# Substitutions in a minibinder against PTS sugar transporter subunit IIA

The target is PTS sugar transporter subunit IIA from Enterobacterales.

Target sequence: MPRTEAAASPVPLMAPSLVLLDEAIPDKYEAIKRLTDNLALHQRAVSGPEAERAIWQREACFSTALGFSVAVPHCKSDAILQNSLSVLRLAAPLPWGDGVDVQLVMMLTLNTQGQTEHMRIFSALARRLMHPAFREQLMHAPTPEALVAFLGAELGG

Starting binder sequence: MSAKAEELKLLLSQLEEFRDEGDFKSVKTLFRILPGDFKELAKALKKGNKTAEAQIKAVEEIVKEAE

Modelled complex:
């Protein structure tokens, strides 16, 4: 049984273990698989394959590439145990569909509970991603810890 | 209020804020990164719920304005 302190402290949306920096990934399929396997490794999803399927179900509607070399693959699914924002910074740009290359992949995975609180996160992310300074901070963060601290300050409010 | 109804309310509120600021790029970005298909959210809510129907129309108008 977790102690009262642990029960009063919700699992954070972001953690350094969900940040993958400067990885060489050959294509979109492998980028998504890397991120969803990492979720499962860190007990944020019931399994890598189930999280991956949920991401592809959303991606099939239309590509999540935003321009500015950023993609935001995302889902709301019962496969997600803990709401998570994962970051993959790629060593080199790779195609995300429709002729758009990305180098920063921000994967937002939400369970099917508490969706209204997560609208604030989507909205904050949408607003922040429009700013070049925000994107440059993510592209140049030296460590996963620094990236999480920056995102926490910008998105956690 | 159901989770889907609250999601719609919050979406509209945020889109209205972006529109009032003239930030139509954020309108488009937010709409593109929202969970799932807005059509599915709208289907789940539209049966006889006049508040939801009005909110769905308002979202559609703001997104259309951002085009």
């Amino acid at each position: 049984m977790p102690r009262t302190e642990a029960a009063a402290s919700p699992v954070p949306l972001m953690a350094p273990s969900l940040v993958l920096l400067d990885e060489a990934i050959p294509d979109k399929y492998e980028a998504i698989k890397r991120l969803t396997d990492n979720l499962a490794l860190h007990q944020r999803a019931v399994s890598g394959p189930e999280a991956e399927r949920a991401i592809w179900q959303r991606e099939a509607c239309f590509s999540t590439a935003l321009g500015f070399s950023v993609a935001v693959p995302h889902c709301k699914s019962d496969a997600i145990l803990q709401n998570s924002l994962s970051v993959l910074r790629l060593a080199a740009p790779l195609p995300w569909g429709d002729g758009v290359d990305v180098q920063l992949v921000m994967m937002l995975t939400l369970n099917t509970q508490g969706q209204t609180e997560h609208m604030r996160i989507f909205s904050a992310l949408a607003r922040r991603l429009m700013h070049p300074a925000f994107r440059e901070q993510l592209m140049h963060a030296p460590t996963p810890e620094a990236l999480v601290a920056f995102l926490g300050a910008e998105l956690g409010g | 209020m159901s989770a889907k109804a609250e999601e719609l309310k919050l979406l509209l509120s945020q889109l209205e804020e972006f529109r009032d600021e003239g930030d139509f790029k954020s309108v488009k970005t937010l709409f593109r990164i929202l969970p799932g298909d807005f059509k599915e959210l709208a289907k789940a809510l539209k049966k006889g719920n006049k508040t939801a129907e009005a909110q769905i129309k308002a979202v559609e108008e703001i997104v259309k304005e951002a085009e």

All structures and outcomes described here are computed predictions that have not been verified by measurement.

## The two binder helices

The predicted affinity conferred by L11F/K25A exceeds that of the starting design. The start has no reliable docked position, whereas the variant rests F11, in helix 1, on target M119 and A25, in helix 2, on target M130. Both are nonpolar contacts with methionine, and their separate contributions are unknown. This variant becomes the incumbent, the best design so far and the basis for further substitutions.

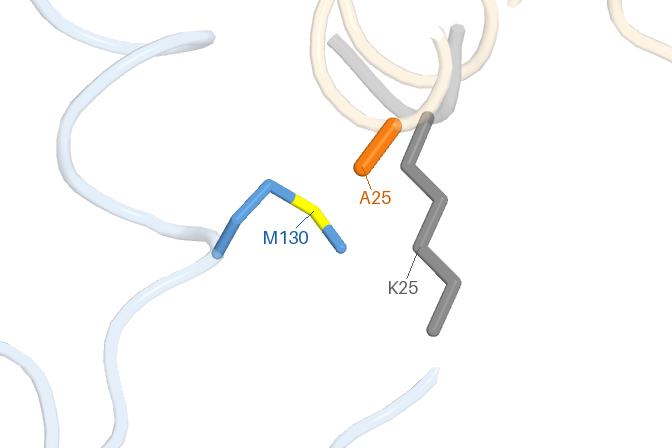
K25A beside target M130, with the old side chain in gray, the new one in orange and target residues in blue. These views use one predicted model apiece and draw its polar contacts as dashes; a bond that most other predictions lack is treated as absent in the text.

Per the model, E6I in helix 1 probably lowers affinity for the target. The glutamate grazes target Q115 and T116, and the isoleucine only Q115. Such marginal contacts do little to explain the loss, and E6 stays.

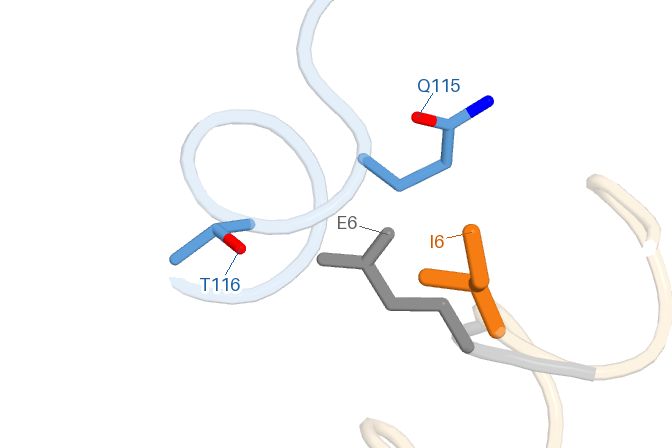
E6I with target Q115 and T116.

For A3F/I33F, the predicted effect on binding is unfavorable. In helix 1, A3 brushes target Q115, but F3 finds no lasting contact. In helix 2, I33 lies against target L66, V72, H74 and F122, with backbone hydrogen bonds to R58 and H74. F33 keeps V72, F122 and the H74 bond and reaches L125 and A126, but gives up L66 and R58.

Its neighbors also change partners. Binder T29 gains target L66, binder L30 trades A126 for S123, binder R32 exchanges a hydrogen bond to the A65 backbone for one from its own backbone to H74, and binder L34 loses M119. The larger ring may displace the helix, though its effect cannot be separated from that of A3F. Neither is kept.

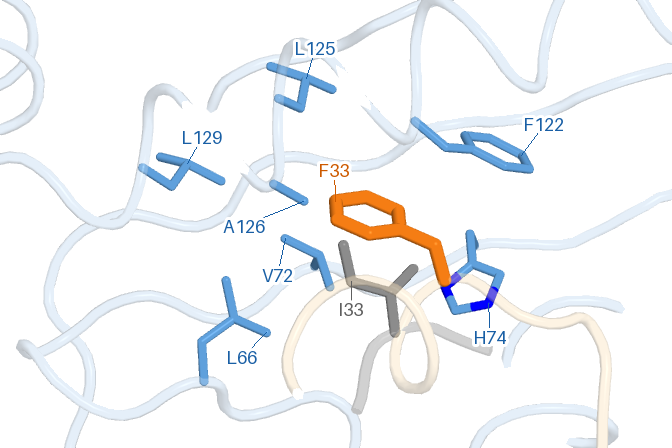
I33F among target L66, V72, H74, F122, L125 and A126.

With D37N in helix 2, predicted affinity trails that of the incumbent. The aspartate lightly touches target R58 and H74, while the asparagine makes no persistent contact. Since the two are similar in shape, the negative charge is probably what suits this basic patch, and D37 is retained.

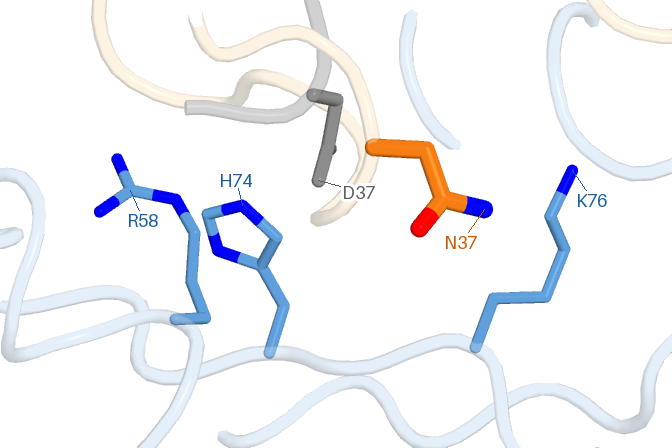
D37N near target R58, H74 and K76.

## Helix 1 and its polar contacts

According to the model, Q14D probably lowers affinity sharply. Q14 lies across target M119 and S123 and hydrogen-bonds to the serine, but the variant has no dependable binding mode. Aspartate may be too short to preserve that bond, and it brings a charge close to a nonpolar methionine. Q14 stays.

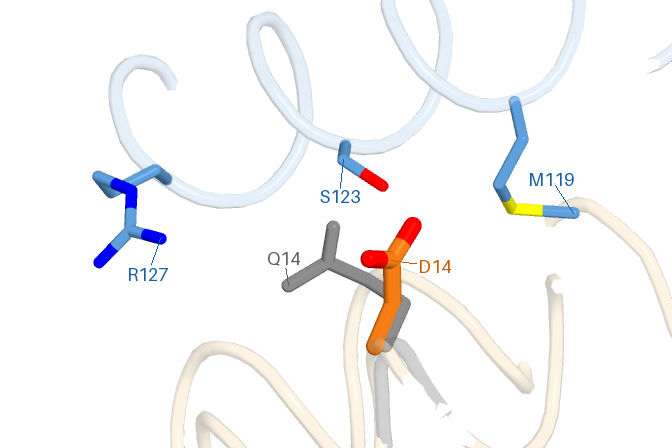
Q14D, laid onto the earlier design's pose, with target M119, S123 and R127.

The computed verdict on E6Q/F11Y is unfavorable. Q6 keeps a faint contact with target T116 and loses the one with Q115, while Y11 sits on target M119 as F11 does. The lost charge or the added hydroxyl could be responsible, but the contacts do not decide between them. The pair is dropped.

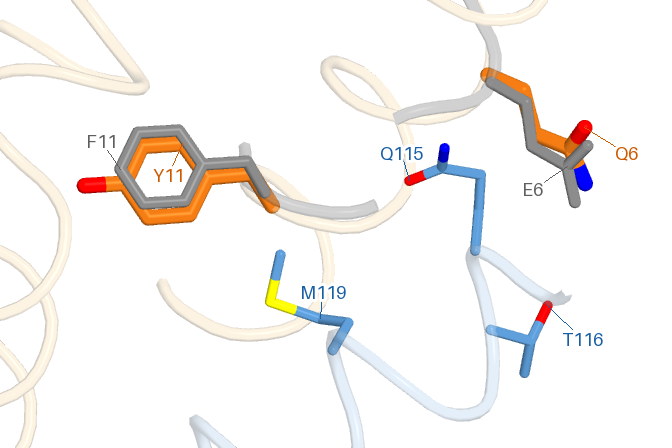
E6Q/F11Y with target Q115, T116 and M119.

The affinity expected from E6W/E7Q falls far below that of the incumbent. The model can no longer place the binder with confidence. E7Q removes a salt bridge to target K76, and E6W puts a bulky ring where glutamate only skims target Q115 and T116. Either could be damaging, and both glutamates remain.

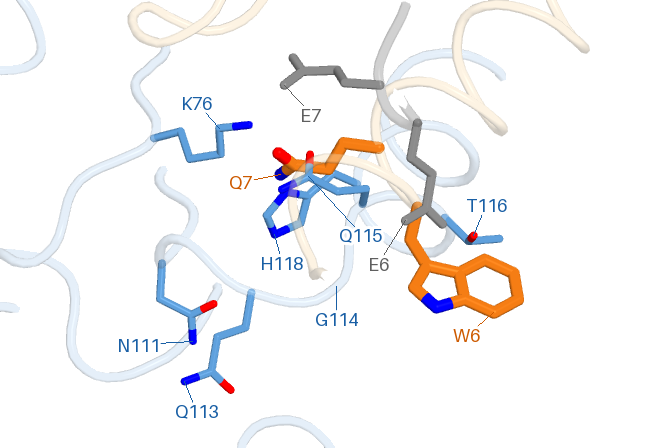
E6W/E7Q, laid onto the earlier design's pose, near target K76, Q115 and T116.

## Helix 2 opposite target A126

In the model, L30H probably weakens binding severely. L30 nestles against target F122 and A126, whereas the histidine variant lacks a credible pose. These nonpolar partners offer no side-chain hydrogen bonds to an imidazole, which plausibly explains the result. L30 is kept.

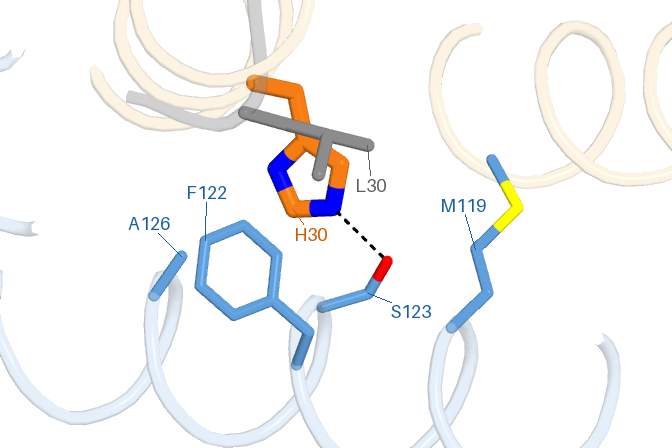
L30H facing target M119, F122, S123 and A126.

For S26W, the prediction is strongly unfavorable. The serine only just reaches target A126, R127 and M130, and with tryptophan no convincing complex forms. A sparsely contacting residue need not have room to grow, and the indole probably crowds this stretch of target helix. S26 stays.

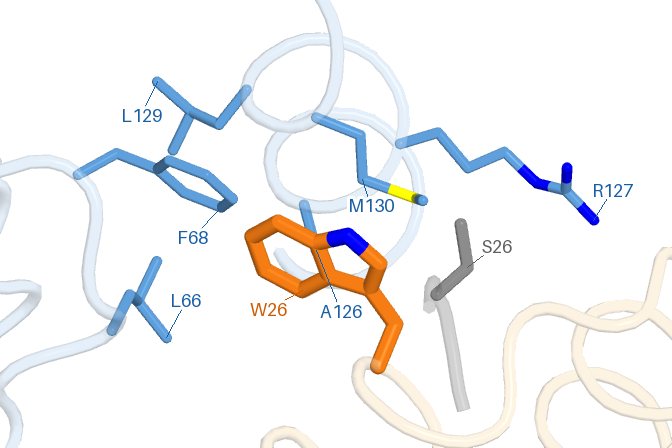
S26W near target A126, R127 and M130.

## The target helix from Q115 to R127

The modelled affinity with L10V in helix 1 trails that of the incumbent. L10 spans target Q115, T116 and M119, while the shorter valine reaches only T116 and M119. The loss may reflect this reduced coverage, along with valine's weaker tendency to form helices. L10 is retained.

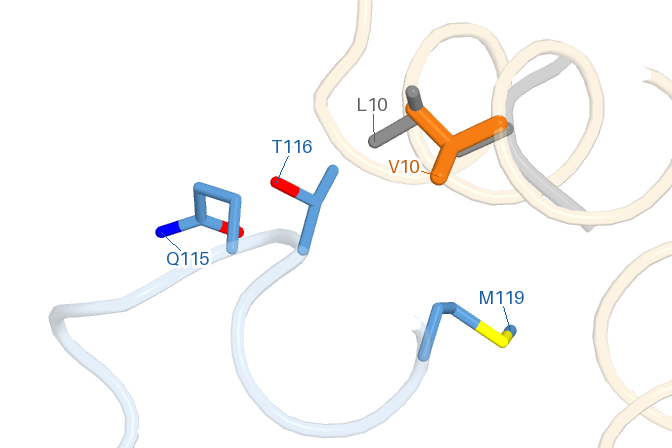
L10V against target Q115, T116 and M119.

Per the model, L10R/L34F probably reduces affinity. R10 hydrogen-bonds to target T116 but gives up the leucine's packing on Q115, T116 and M119. In helix 2, L34 touches target M119 and F122, and F34 only M119. The new bond apparently fails to repay the lost packing, although the cost cannot be assigned to either substitution. Both are discarded.

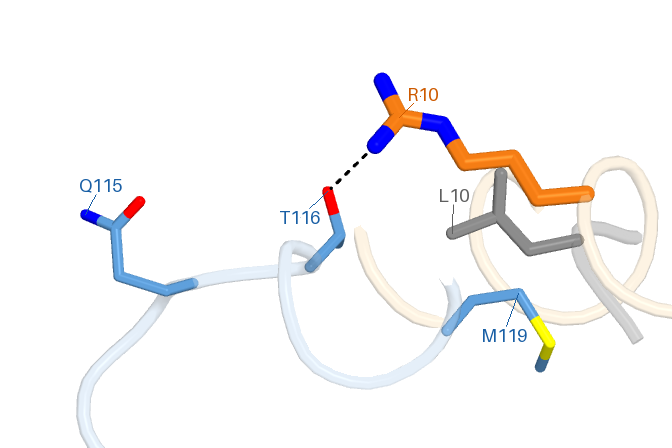
L10R with target Q115, T116 and M119.

The predicted effect of E17R in helix 1 is highly unfavorable. E17 forms a salt bridge with target R127, and the variant has no reliable pose. Reversing the charge likely turns attraction into repulsion, so E17 remains.

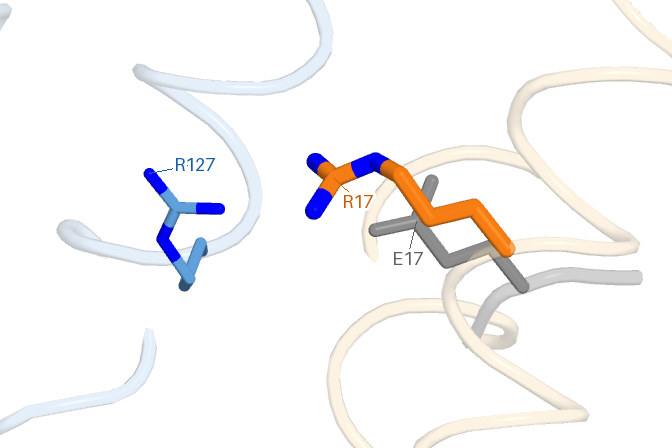
E17R beside target R127.

## The surface from target F62 to M130

The predicted affinity conferred by F11L/P35Q far exceeds that of the incumbent. The restored L11 in helix 1 packs against target M119, as F11 does. In helix 2, P35 contacts target R58 and F62, but Q35 only F62, and binder I33 loses its backbone hydrogen bond to target H74. These contacts do not explain the gain. Removing proline may relax helix 2, or leucine may fit M119 better, but neither change is tested alone. Both are carried into the new incumbent.

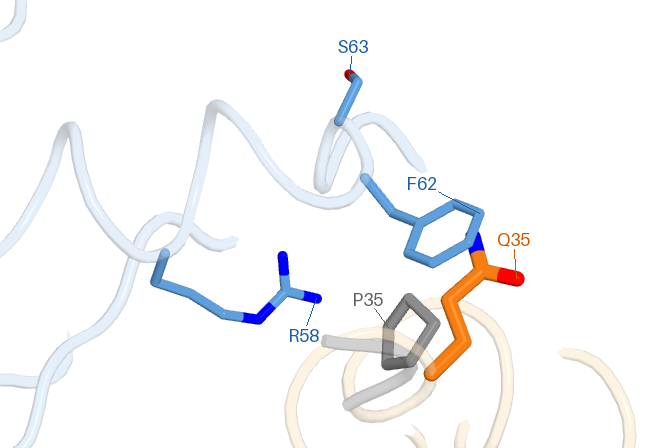
P35Q near target R58, F62 and S63.

The model indicates that I33S/L34V probably lowers affinity greatly. In the incumbent, I33 packs against target L66, V72 and F122 and bonds to R58 through its backbone, while L34 covers target M119 and F122. The variant cannot be docked with confidence. A small polar residue and a shorter aliphatic one presumably leave this hydrophobic patch underfilled, and the pair is rejected.

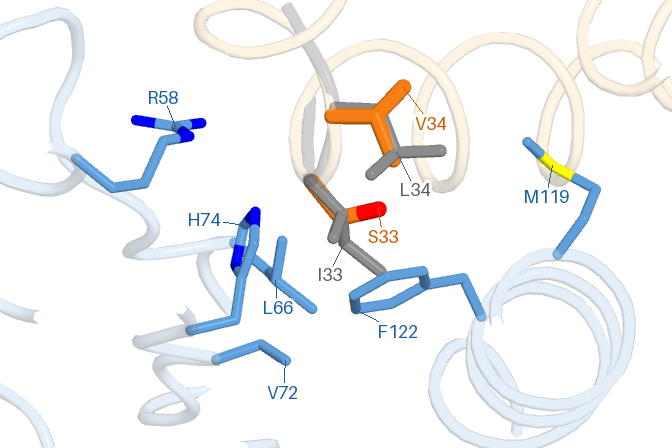
I33S/L34V, laid onto the earlier design's pose, with target L66, V72, M119 and F122.

For I33Y/L34Y, the computed verdict is strongly unfavorable. The same contacts around target F122 are at stake, and again no dependable pose emerges. The tyrosines may be too bulky or may bury unpaired hydroxyls. Together with the earlier variants, this suggests a preference for mid-sized aliphatic residues, though neither position is ever changed alone. I33 and L34 stay.

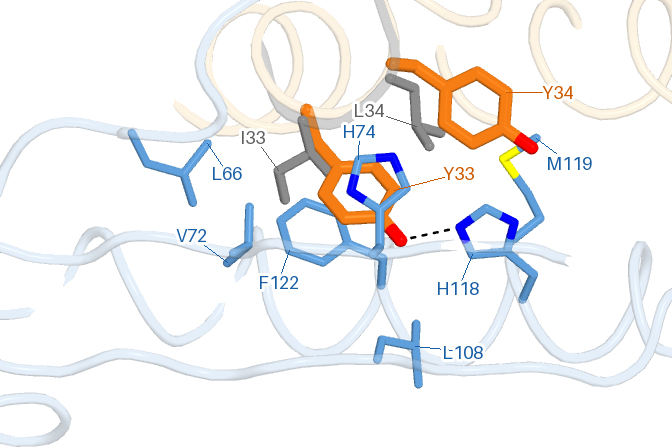
I33Y/L34Y among target L66, V72, H74, M119 and F122.

With T29A in helix 2, expected affinity exceeds that of the incumbent. T29 touches target A126, whereas A29 touches both A126 and M130, and binder L10 gains a contact with target Q115. The smaller, helix-favoring alanine may let the two surfaces settle closer together. This variant becomes the incumbent.

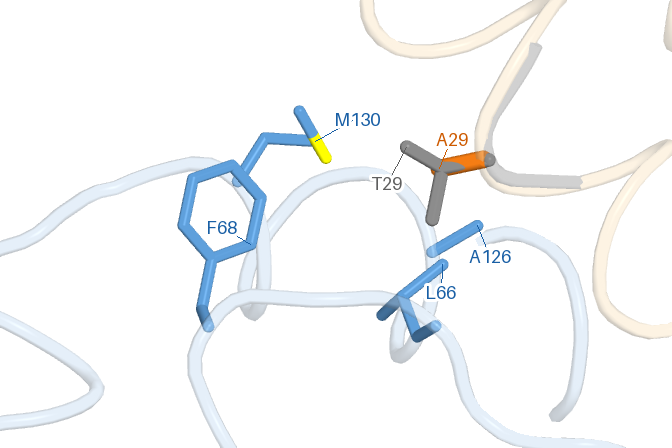
T29A with target L66, F68, A126 and M130.

Per the model, L11R in helix 1 probably lowers affinity substantially. Arginine still lies on target M119, as leucine does, but binder Q14 loses its hydrogen bond to target S123 and binder L34 its contact with target H74. A long, charged side chain in this nonpolar setting appears to disturb both helices. L11 is retained.

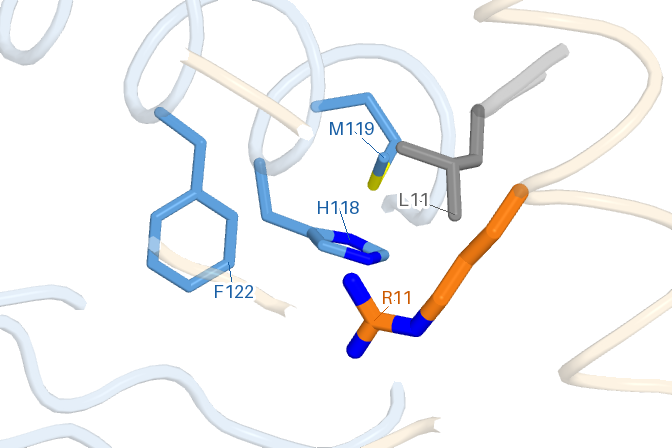
L11R beside target H118, M119 and F122.

## The complex as a whole

The best design overall carries K25A/T29A/P35Q, with position 11 back at its original leucine. Its interface is modelled with confidence, and its predicted affinity is far above that of the start.

Final binder sequence: MSAKAEELKLLLSQLEEFRDEGDFASVKALFRILQGDFKELAKALKKGNKTAEAQIKAVEEIVKEAE

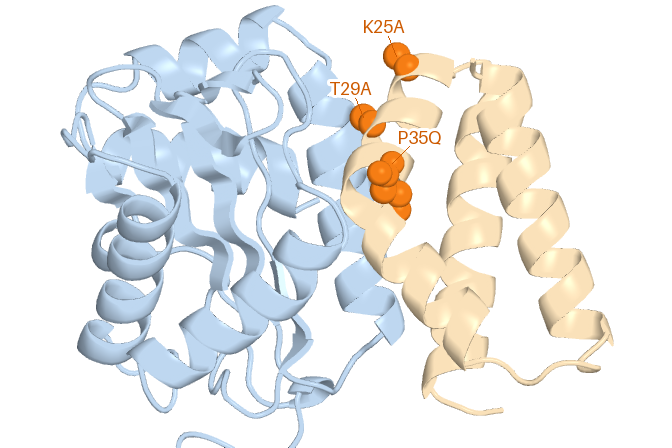
The whole final complex, with the target in pale blue, the binder in pale orange and the side chains that differ from the start as orange spheres.

The predictions favor a nonpolar center built from mid-sized aliphatic side chains. Binder L10, L11 and L34 gather on target M119, while binder L30, I33 and L34 enclose target F122. Toward target A126 and M130 they favor small residues: alanine at binder position 29, serine at 26 and, with less certainty, alanine at 25. Glutamine at binder position 35, against target F62, belongs to the preferred design, although its own contribution is unresolved.

Around this center, the predictions favor binder Q14 for its hydrogen bond to target S123, and acidic residues opposite the target's basic ones. In the final complex, binder E7 pairs with target K76, and binder D37 pairs with R58 and hydrogen-bonds to H74. Target R127 is held by binder E21 and D23, whose roles are untested. Binder E17 no longer makes that bridge, but its earlier result argues against a positive charge there.

The changes to avoid, on these predictions, are charged or polar residues in the nonpolar center, shorter side chains at binder positions 10 and 14, and loss of the acids at 6, 7, 17 and 37. Bulk at position 26 is also disfavored, as is every tested variant that enlarges or shrinks the residues at 33 and 34.